The target is an antibiotic biosynthesis monooxygenase from Bacteroidota, or possibly one domain of it: MMRKIKIAKTGLAFPILILTVQTLVSCTKPAVQMESHQKVRLAKLIIDSTQLETYQAMLKEEIEASMRLEPGVMTLYAVAEKDNPAHITILEIYASEDAYKIHLQTPHFIKYKTGTKDMVKSLELVETIPLIPDMKIK

The starting binder is a nanobody (VHH): QVQLVESGGGLVQAGGSLRLSCVVSGSISEDTILGWYRQAPGKQRELVAAISYLGGTGYVDSVKGRFTISKDNAKKTVYLQMNSLKPEDTADYFCNLEPETTITDDVWGQGTQVTVSS

The two are predicted to dock like this:
């Protein structure tokens, strides 16, 4: 005698509880890795001495615009050697790598870089580590 | 290993327009500036326009409002749209790729001649 167990009634077949142990761990990951370290480097340049006055004027315009318009440019401090004024060193401090990348997109940087291209005889960029973290230029 | 190939130069009447193209073969890094320069006979080469990796632009004053630099990243192509052309725009036009981090690794195209007749 077939029982009807079709029990299949089945209503007794408990739904398979698929327990997903899905933990949301996203709250510990920084959604965007903000650059928390300043970018600090030295730019060492040798300028064509016959174009030095023109170069310095273009550098001045670029630095003044950068300092005025870009909160991410902490300093661009340019010096020339007293006995060799075509030899220029610039201490560059950016708030972050992202601030440096933004600086490269600005009209004042582009004007300077492209406009002085034929005046610069040598460029050396030296990545540096601040010896005193969070030191500020007064 | 980067190469630049210009096209689009030619002869045009004053007041006319031309579009120059510069196709870049090879990789373009985020620190590069692409530019158009020109050199008229007996003159020094001069900047015309430049564009940064993320699209920042710069122009020499004599072409502002008449020339537009742009790029298409998918085609690795830089354009110079030249409108309201004048006889003094007559020159060889050169595409240049310059990394921010060096002055010795820039790349030049062969140039394309633009002649603006009066």
């Amino acid at each position: 005698m077939m029982r009807k167990i079709k029990i299949a009634k089945t209503g007794l077949a408990f739904p398979i509880l698929i327990l997903t142990v899905q933990t949301l761990v996203s709250c510990t990951k920084p959604a965007v890795q903000m650059e928390s370290h300043q970018k600090v480097r030295l730019a060492k340049l040798i300028i064509d001495s016959t174009q030095l006055e023109t170069y310095q004027a273009m550098l001045k315009e670029e630095i003044e615009a950068s300092m005025r318009l870009e909160p991410g440019v902490m300093t661009l401090y340019a010096v020339a050697e007293k006995d060799n004024p075509a030899h220029i060193t610039i201490l560059e401090i950016y708030a972050s790598e992202d601030a440096y990348k933004i600086h490269l997109q600005t009209p004042h940087f582009i004007k300077y870089k492209t406009g002085t291209k034929d005046m610069v005889k040598s460029l050396e960029l030296v990545e540096t580590i601040p010896l005193i973290p969070d030191m500020k230029i007064k | 290993q980067v190469q630049l190939v210009e096209s689009g130069g030619g002869l045009v009447q004053a007041g006319g327009s031309l579009r120059l193209s510069c196709v870049v073969s090879g990789s373009i890094s985020e620190d590069t500036i692409l530019g158009w320069y020109r050199q008229a006979p007996g003159k020094q080469r001069e900047l015309v326009a430049a564009i940064s990796y993320l699209g920042g632009t710069g122009y020499v004053d004599s072409v502002k409002g008449r020339f537009t630099i742009s790029k298409d990243n998918a085609k690795k192509t830089v354009y110079l749209q030249m409108n309201s052309l004048k006889p003094e725009d007559t020159a060889d036009y050169f595409c240049n790729l310059e990394p921010e981090t060096t002055i010795t690794d820039d790349v030049w195209g062969q140039g394309t001649q633009v002649t603006v007749s009066s």

Numbering runs sequentially along each chain, not by an antibody scheme. All structures and binding outcomes here are computed, and none is measured.

The site is a lysine-rich, largely helical stretch of the target from Y100 to D118, plus the strand that follows. At the start, binder CDR2 meets target Q105 and I110, while CDR3 pairs acidic side chains with target R41, K113 and K117 and reaches the strand. Each trial makes its swaps in the parent, the best binder so far.

## Trial 1

For binding to the target, L54->F with I103->P is predicted to be beneficial. In CDR2, F54 keeps leucine's packing and backbone hydrogen bond with target Q105. In CDR3, proline gives up target V120, K121 and S122, keeps L123 and adds L125. Its ring may steady the loop against these leucines, though neither swap is isolated. Both carry forward.

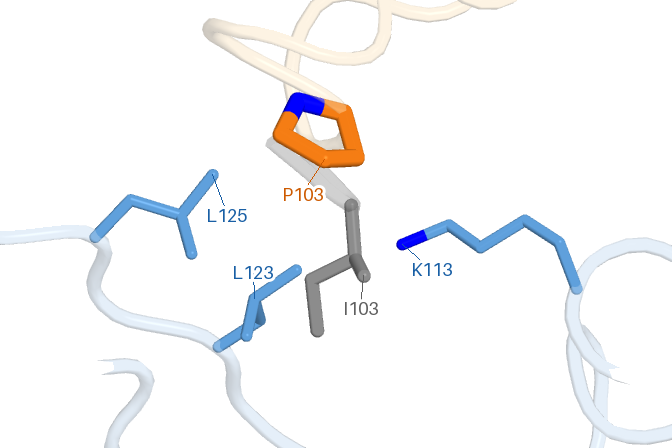
I103->P near target K113, L123 and L125, with the old binder laid onto the new pose (old side chain gray, new orange, target residues blue). In every panel, a dashed line is a polar contact in that particular model; only those that persist from model to model count as bonds in the text.

## Trial 2

Predicted binding with F54->S and P103->V worsens sharply. The parent's residues rest on target Q105, L123 and L125, but the variant cannot be placed reliably. Losing both rings may cost packing and rigidity. The parent stays.

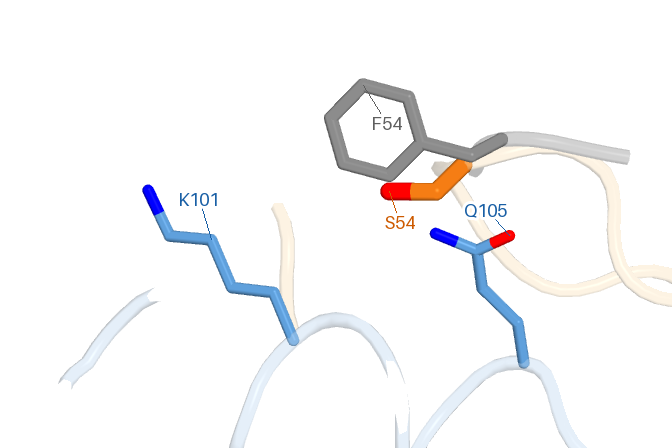
F54->S near target K101 and Q105.

## Trial 3

The variant with Y53->T and T101->Y is expected to associate less readily than the parent. Binder residue 101 goes from grazing target L125 to packing against it. However, residue 53 loses its light touch on target Q105, binder S52 loses its hydrogen bond there, and binder R45 loses its salt bridge to target D118. Neither swap is kept.

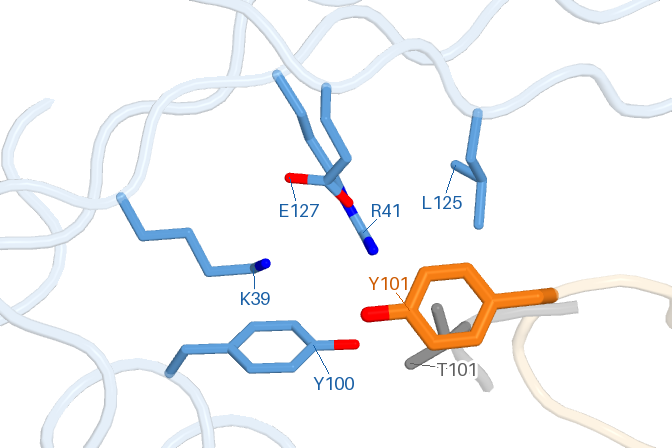
T101->Y near target R41, Y100 and L125.

## Trial 4

With F54->S and T101->V, the modelled interface binds worse. Serine retains the contacts with target Q105 and valine settles against target L125, while binder E100 trades its salt bridge from target K113 to R41. These contacts do not clearly explain the decline. The parent stays.

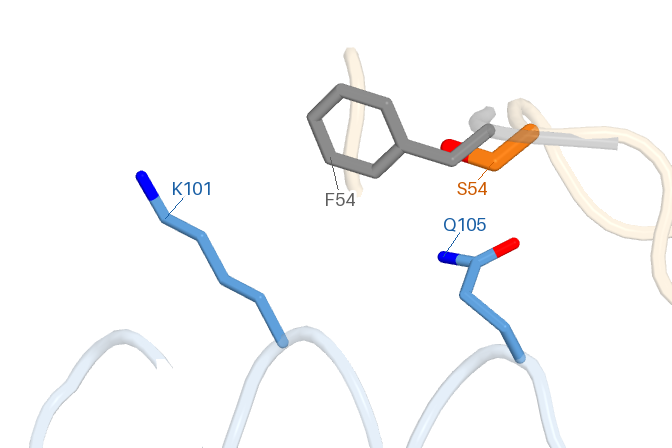
F54->S beside target K101 and Q105.

## Trial 5

When it comes to N96->D, predicted binding gets much worse. This CDR3 asparagine only brushes target K117, and the variant has no dependable pose. A charge here may be costly to shield from water, even near a lysine. Asparagine stays.

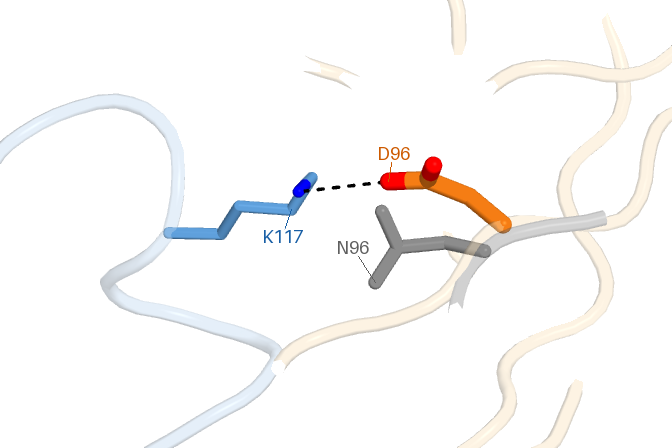
N96->D near target K117.

## Trial 6

For binding to the target, D106->W is computed to be detrimental. The CDR3 aspartate forms a salt bridge with target K117, which tryptophan only skims. Binder R45 and S52 also lose contacts with target D118 and Q105, respectively. Bulk seems a poor substitute for charge pairing, and aspartate stays.

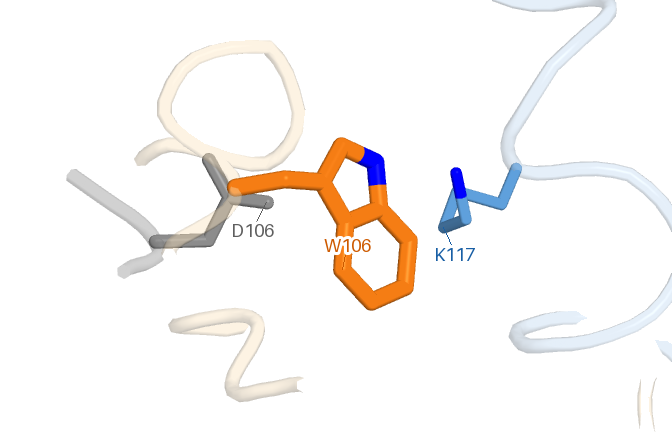
D106->W near target K117.

## Trial 7

Modelled binding with Y53->K worsens greatly. The CDR2 tyrosine hardly reaches target Q105, and no trustworthy pose emerges with lysine. Repulsion from the lysine-rich site is plausible, but no contact shows it. The swap is dropped.

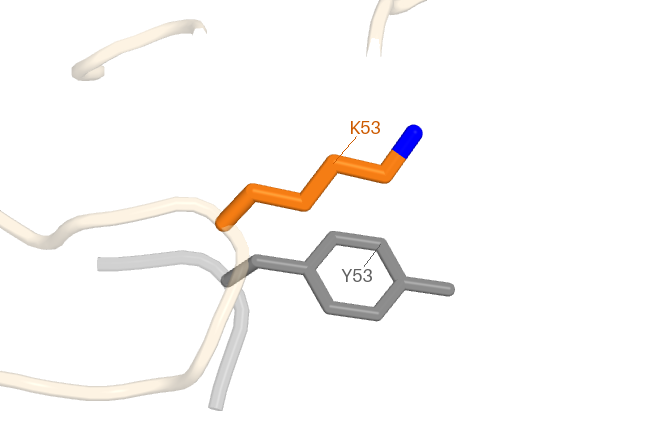
Y53->K, with no target residue close enough to draw.

## Trial 8

The CDR2 variant with S52->N, Y53->T and F54->Q is predicted to associate less readily than the parent. The pose shifts. Residue 52 hydrogen-bonds to the backbone of target L104 instead of to Q105, T53 makes no lasting contact, and Q54 lies against target Q105 without the earlier backbone hydrogen bond. Asparagine may be too large here, though the effects cannot be separated. The parent stays.

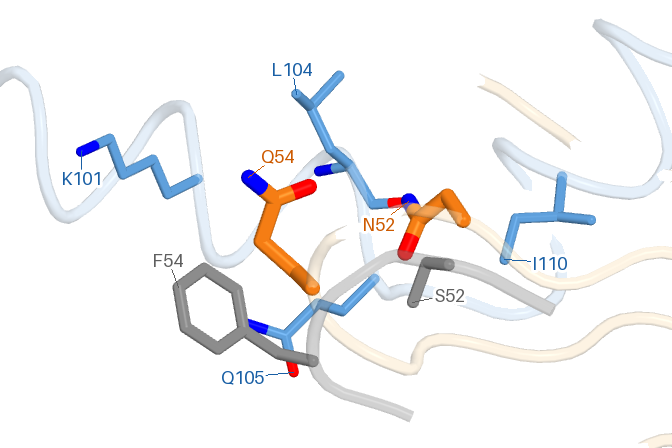
S52->N and F54->Q near target K101, L104, Q105 and I110.

## Trial 9

For the S52->V and T57->S variant, the computed interface binds worse. In the parent, S52 hydrogen-bonds to target Q105, and T57 lightly touches target P107 and I110. The variant's pose is uncertain, so crowding by the branched valine is only a guess. Both swaps are dropped.

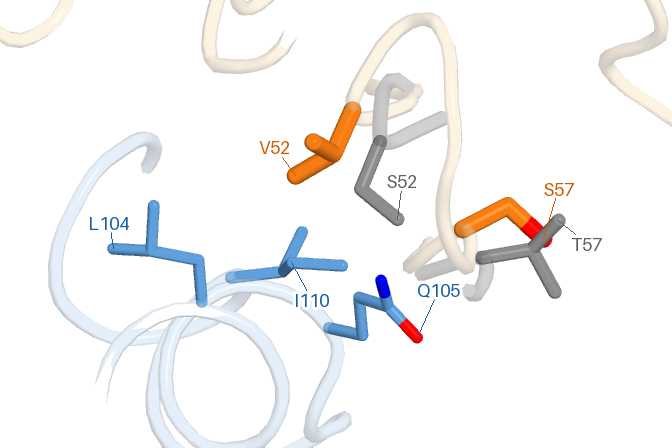
S52->V and T57->S near target L104, Q105 and I110.

## Trial 10

With L34->V, predicted binding gets better. Neither side chain at this CDR1 position stays in touch with the target, so contacts do not explain the gain. Valine may adjust the nanobody's own packing. It joins the parent.

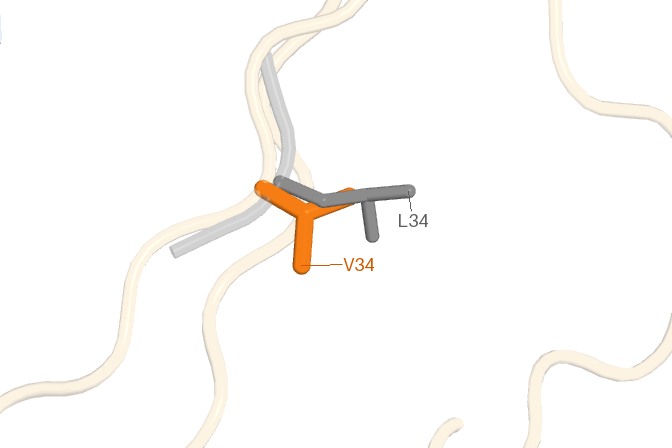
L34->V, with no target residue close enough to draw.

## Trial 11

For binding to the target, S52->D with G58->P is predicted to be strongly detrimental. The parent's serine bonds to target Q105 and its glycine grazes target I110, whereas the variant finds no convincing placement. Aspartate may bring charge into a tight space, and proline may distort CDR2. Neither is kept.

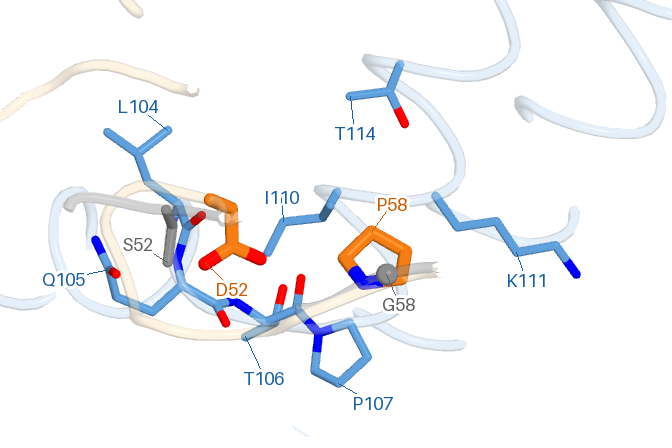
S52->D and G58->P, laid onto the parent's pose, near target Q105, P107, I110 and K111.

## Trial 12

Computed binding with G58->Y improves greatly. Where glycine scarcely reaches target I110, tyrosine covers target P107, I110 and K111. Its ring probably buries nonpolar surface that was left open. Binder I33 moves from target F109 to I110 and K113, and the gain comes despite losing the salt bridge between binder R45 and target D118. Y58 carries forward.

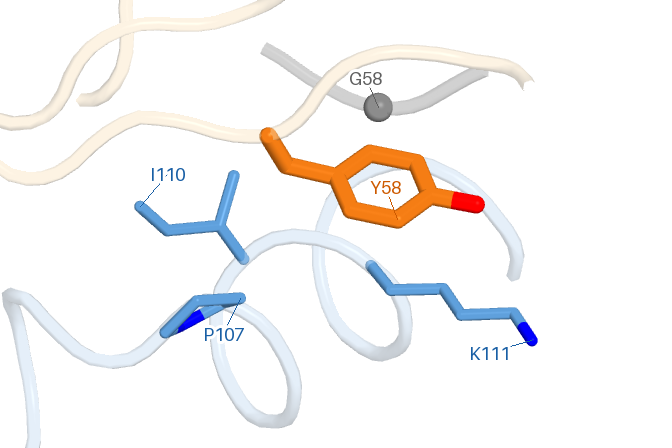
G58->Y near target P107, I110 and K111.

## Trial 13

The CDR3 variant with N96->D, E100->D and D105->V is expected to associate far less readily than the parent. Binder D96 now pairs with target K117, and binder residue 105 still makes no steady contact. The shorter D100 loses glutamate's hold on target R41, Y100, F109 and K113. That loss probably matters, but N96->D is also damaging alone. The parent stays.

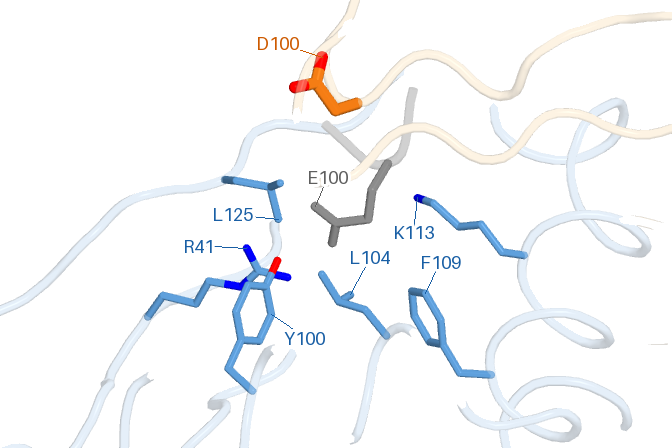
E100->D near target R41, Y100, F109 and K113.

## Trial 14

For the S52->A and E100->V variant, the modelled interface binds better. Serine in this parent rests only on target I110, while alanine also meets target Q105. Binder F54, G55 and G56 gain backbone hydrogen bonds to that glutamine. Valine gives up glutamate's polar bonds to target R41 and Y100, but keeps the packing against target F109 and the backbone bond to K113. Those polar bonds therefore appear dispensable. Both swaps carry forward, with neither credited alone.

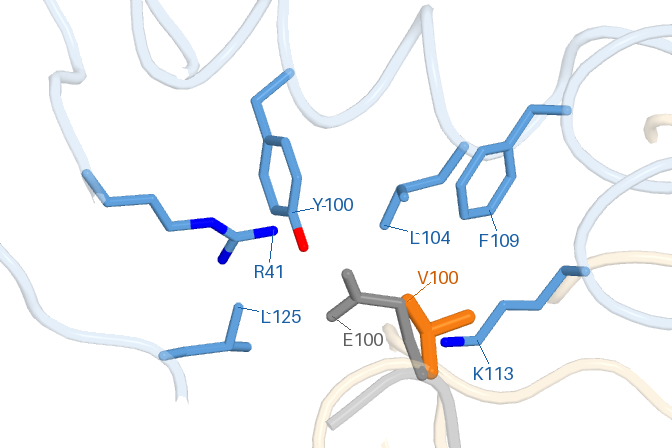
E100->V near target R41, Y100, F109 and K113.

## Trial 15

When it comes to Y53->D, F54->L and E98->L, predicted binding gets better. D53 remains peripheral, and L54 preserves the contacts with target Q105. In CDR3, L98 lies against target K113 and K117 as glutamate did, and adds T114. Leucine may suit the lysines' hydrocarbon stems, though its effect is not isolated. Binder D31 replaces E30 as the salt-bridge partner of target K101. All three swaps are kept.

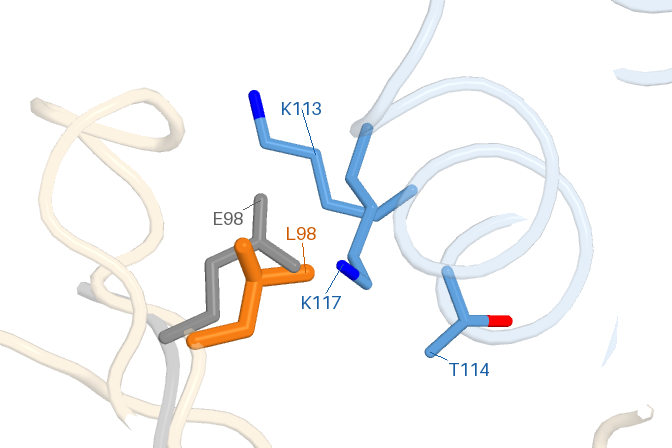
E98->L near target K113, T114 and K117.

## Trial 16

For binding to the target, L54->Q, Y58->F and V100->I together are predicted to be about neutral. F58 covers the same target residues as tyrosine, suggesting that the ring matters more than the hydroxyl. I100 adds target L104, while Q54 adds target K101 but loses its backbone bond to Q105. Gains and losses may cancel, and the parent stays.

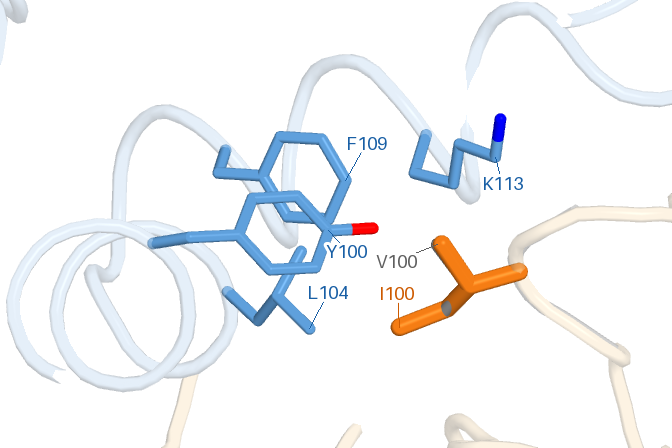
V100->I near target Y100, L104, F109 and K113.

## The resulting design

The best design comes from trial 15 and is predicted to bind far better than the start, with a confidently modelled interface: QVQLVESGGGLVQAGGSLRLSCVVSGSISEDTIVGWYRQAPGKQRELVAAIADLGGTYYVDSVKGRFTISKDNAKKTVYLQMNSLKPEDTADYFCNLLPVTTPTDDVWGQGTQVTVSS

It carries L34->V, S52->A, Y53->D, G58->Y, E98->L, E100->V and I103->P, with position 54 back to leucine.

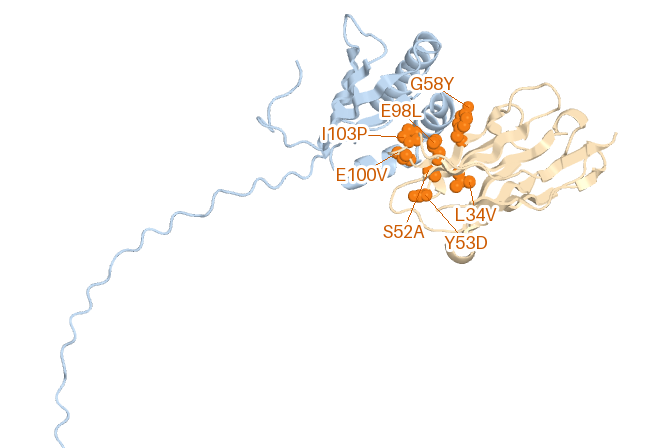
The final complex, with the target pale blue, the binder pale orange and side chains that differ from the start as orange spheres.

The predictions favor nonpolar cover for the target's helical face, despite its many lysines. Single swaps support an aromatic ring at binder 58 over target P107, I110 and K111, an acid at binder 106 beside target K117, and valine at binder 34. Combined swaps point to leucine at binder 98 along the lysine stems, a branched hydrophobic residue at binder 100 on target F109, and proline at binder 103 on target L123. They also favor a small residue at binder 52 and leucine or phenylalanine at 54, with the CDR2 backbone bonding to target Q105.

On the binder, the predictions disfavor aspartate at 96, lysine at 53 and tryptophan at 106. Less certainly, because these come only in combinations, they disfavor side chains larger than serine at 52, serine at 54, proline at 58, aspartate at 100 and replacing T101.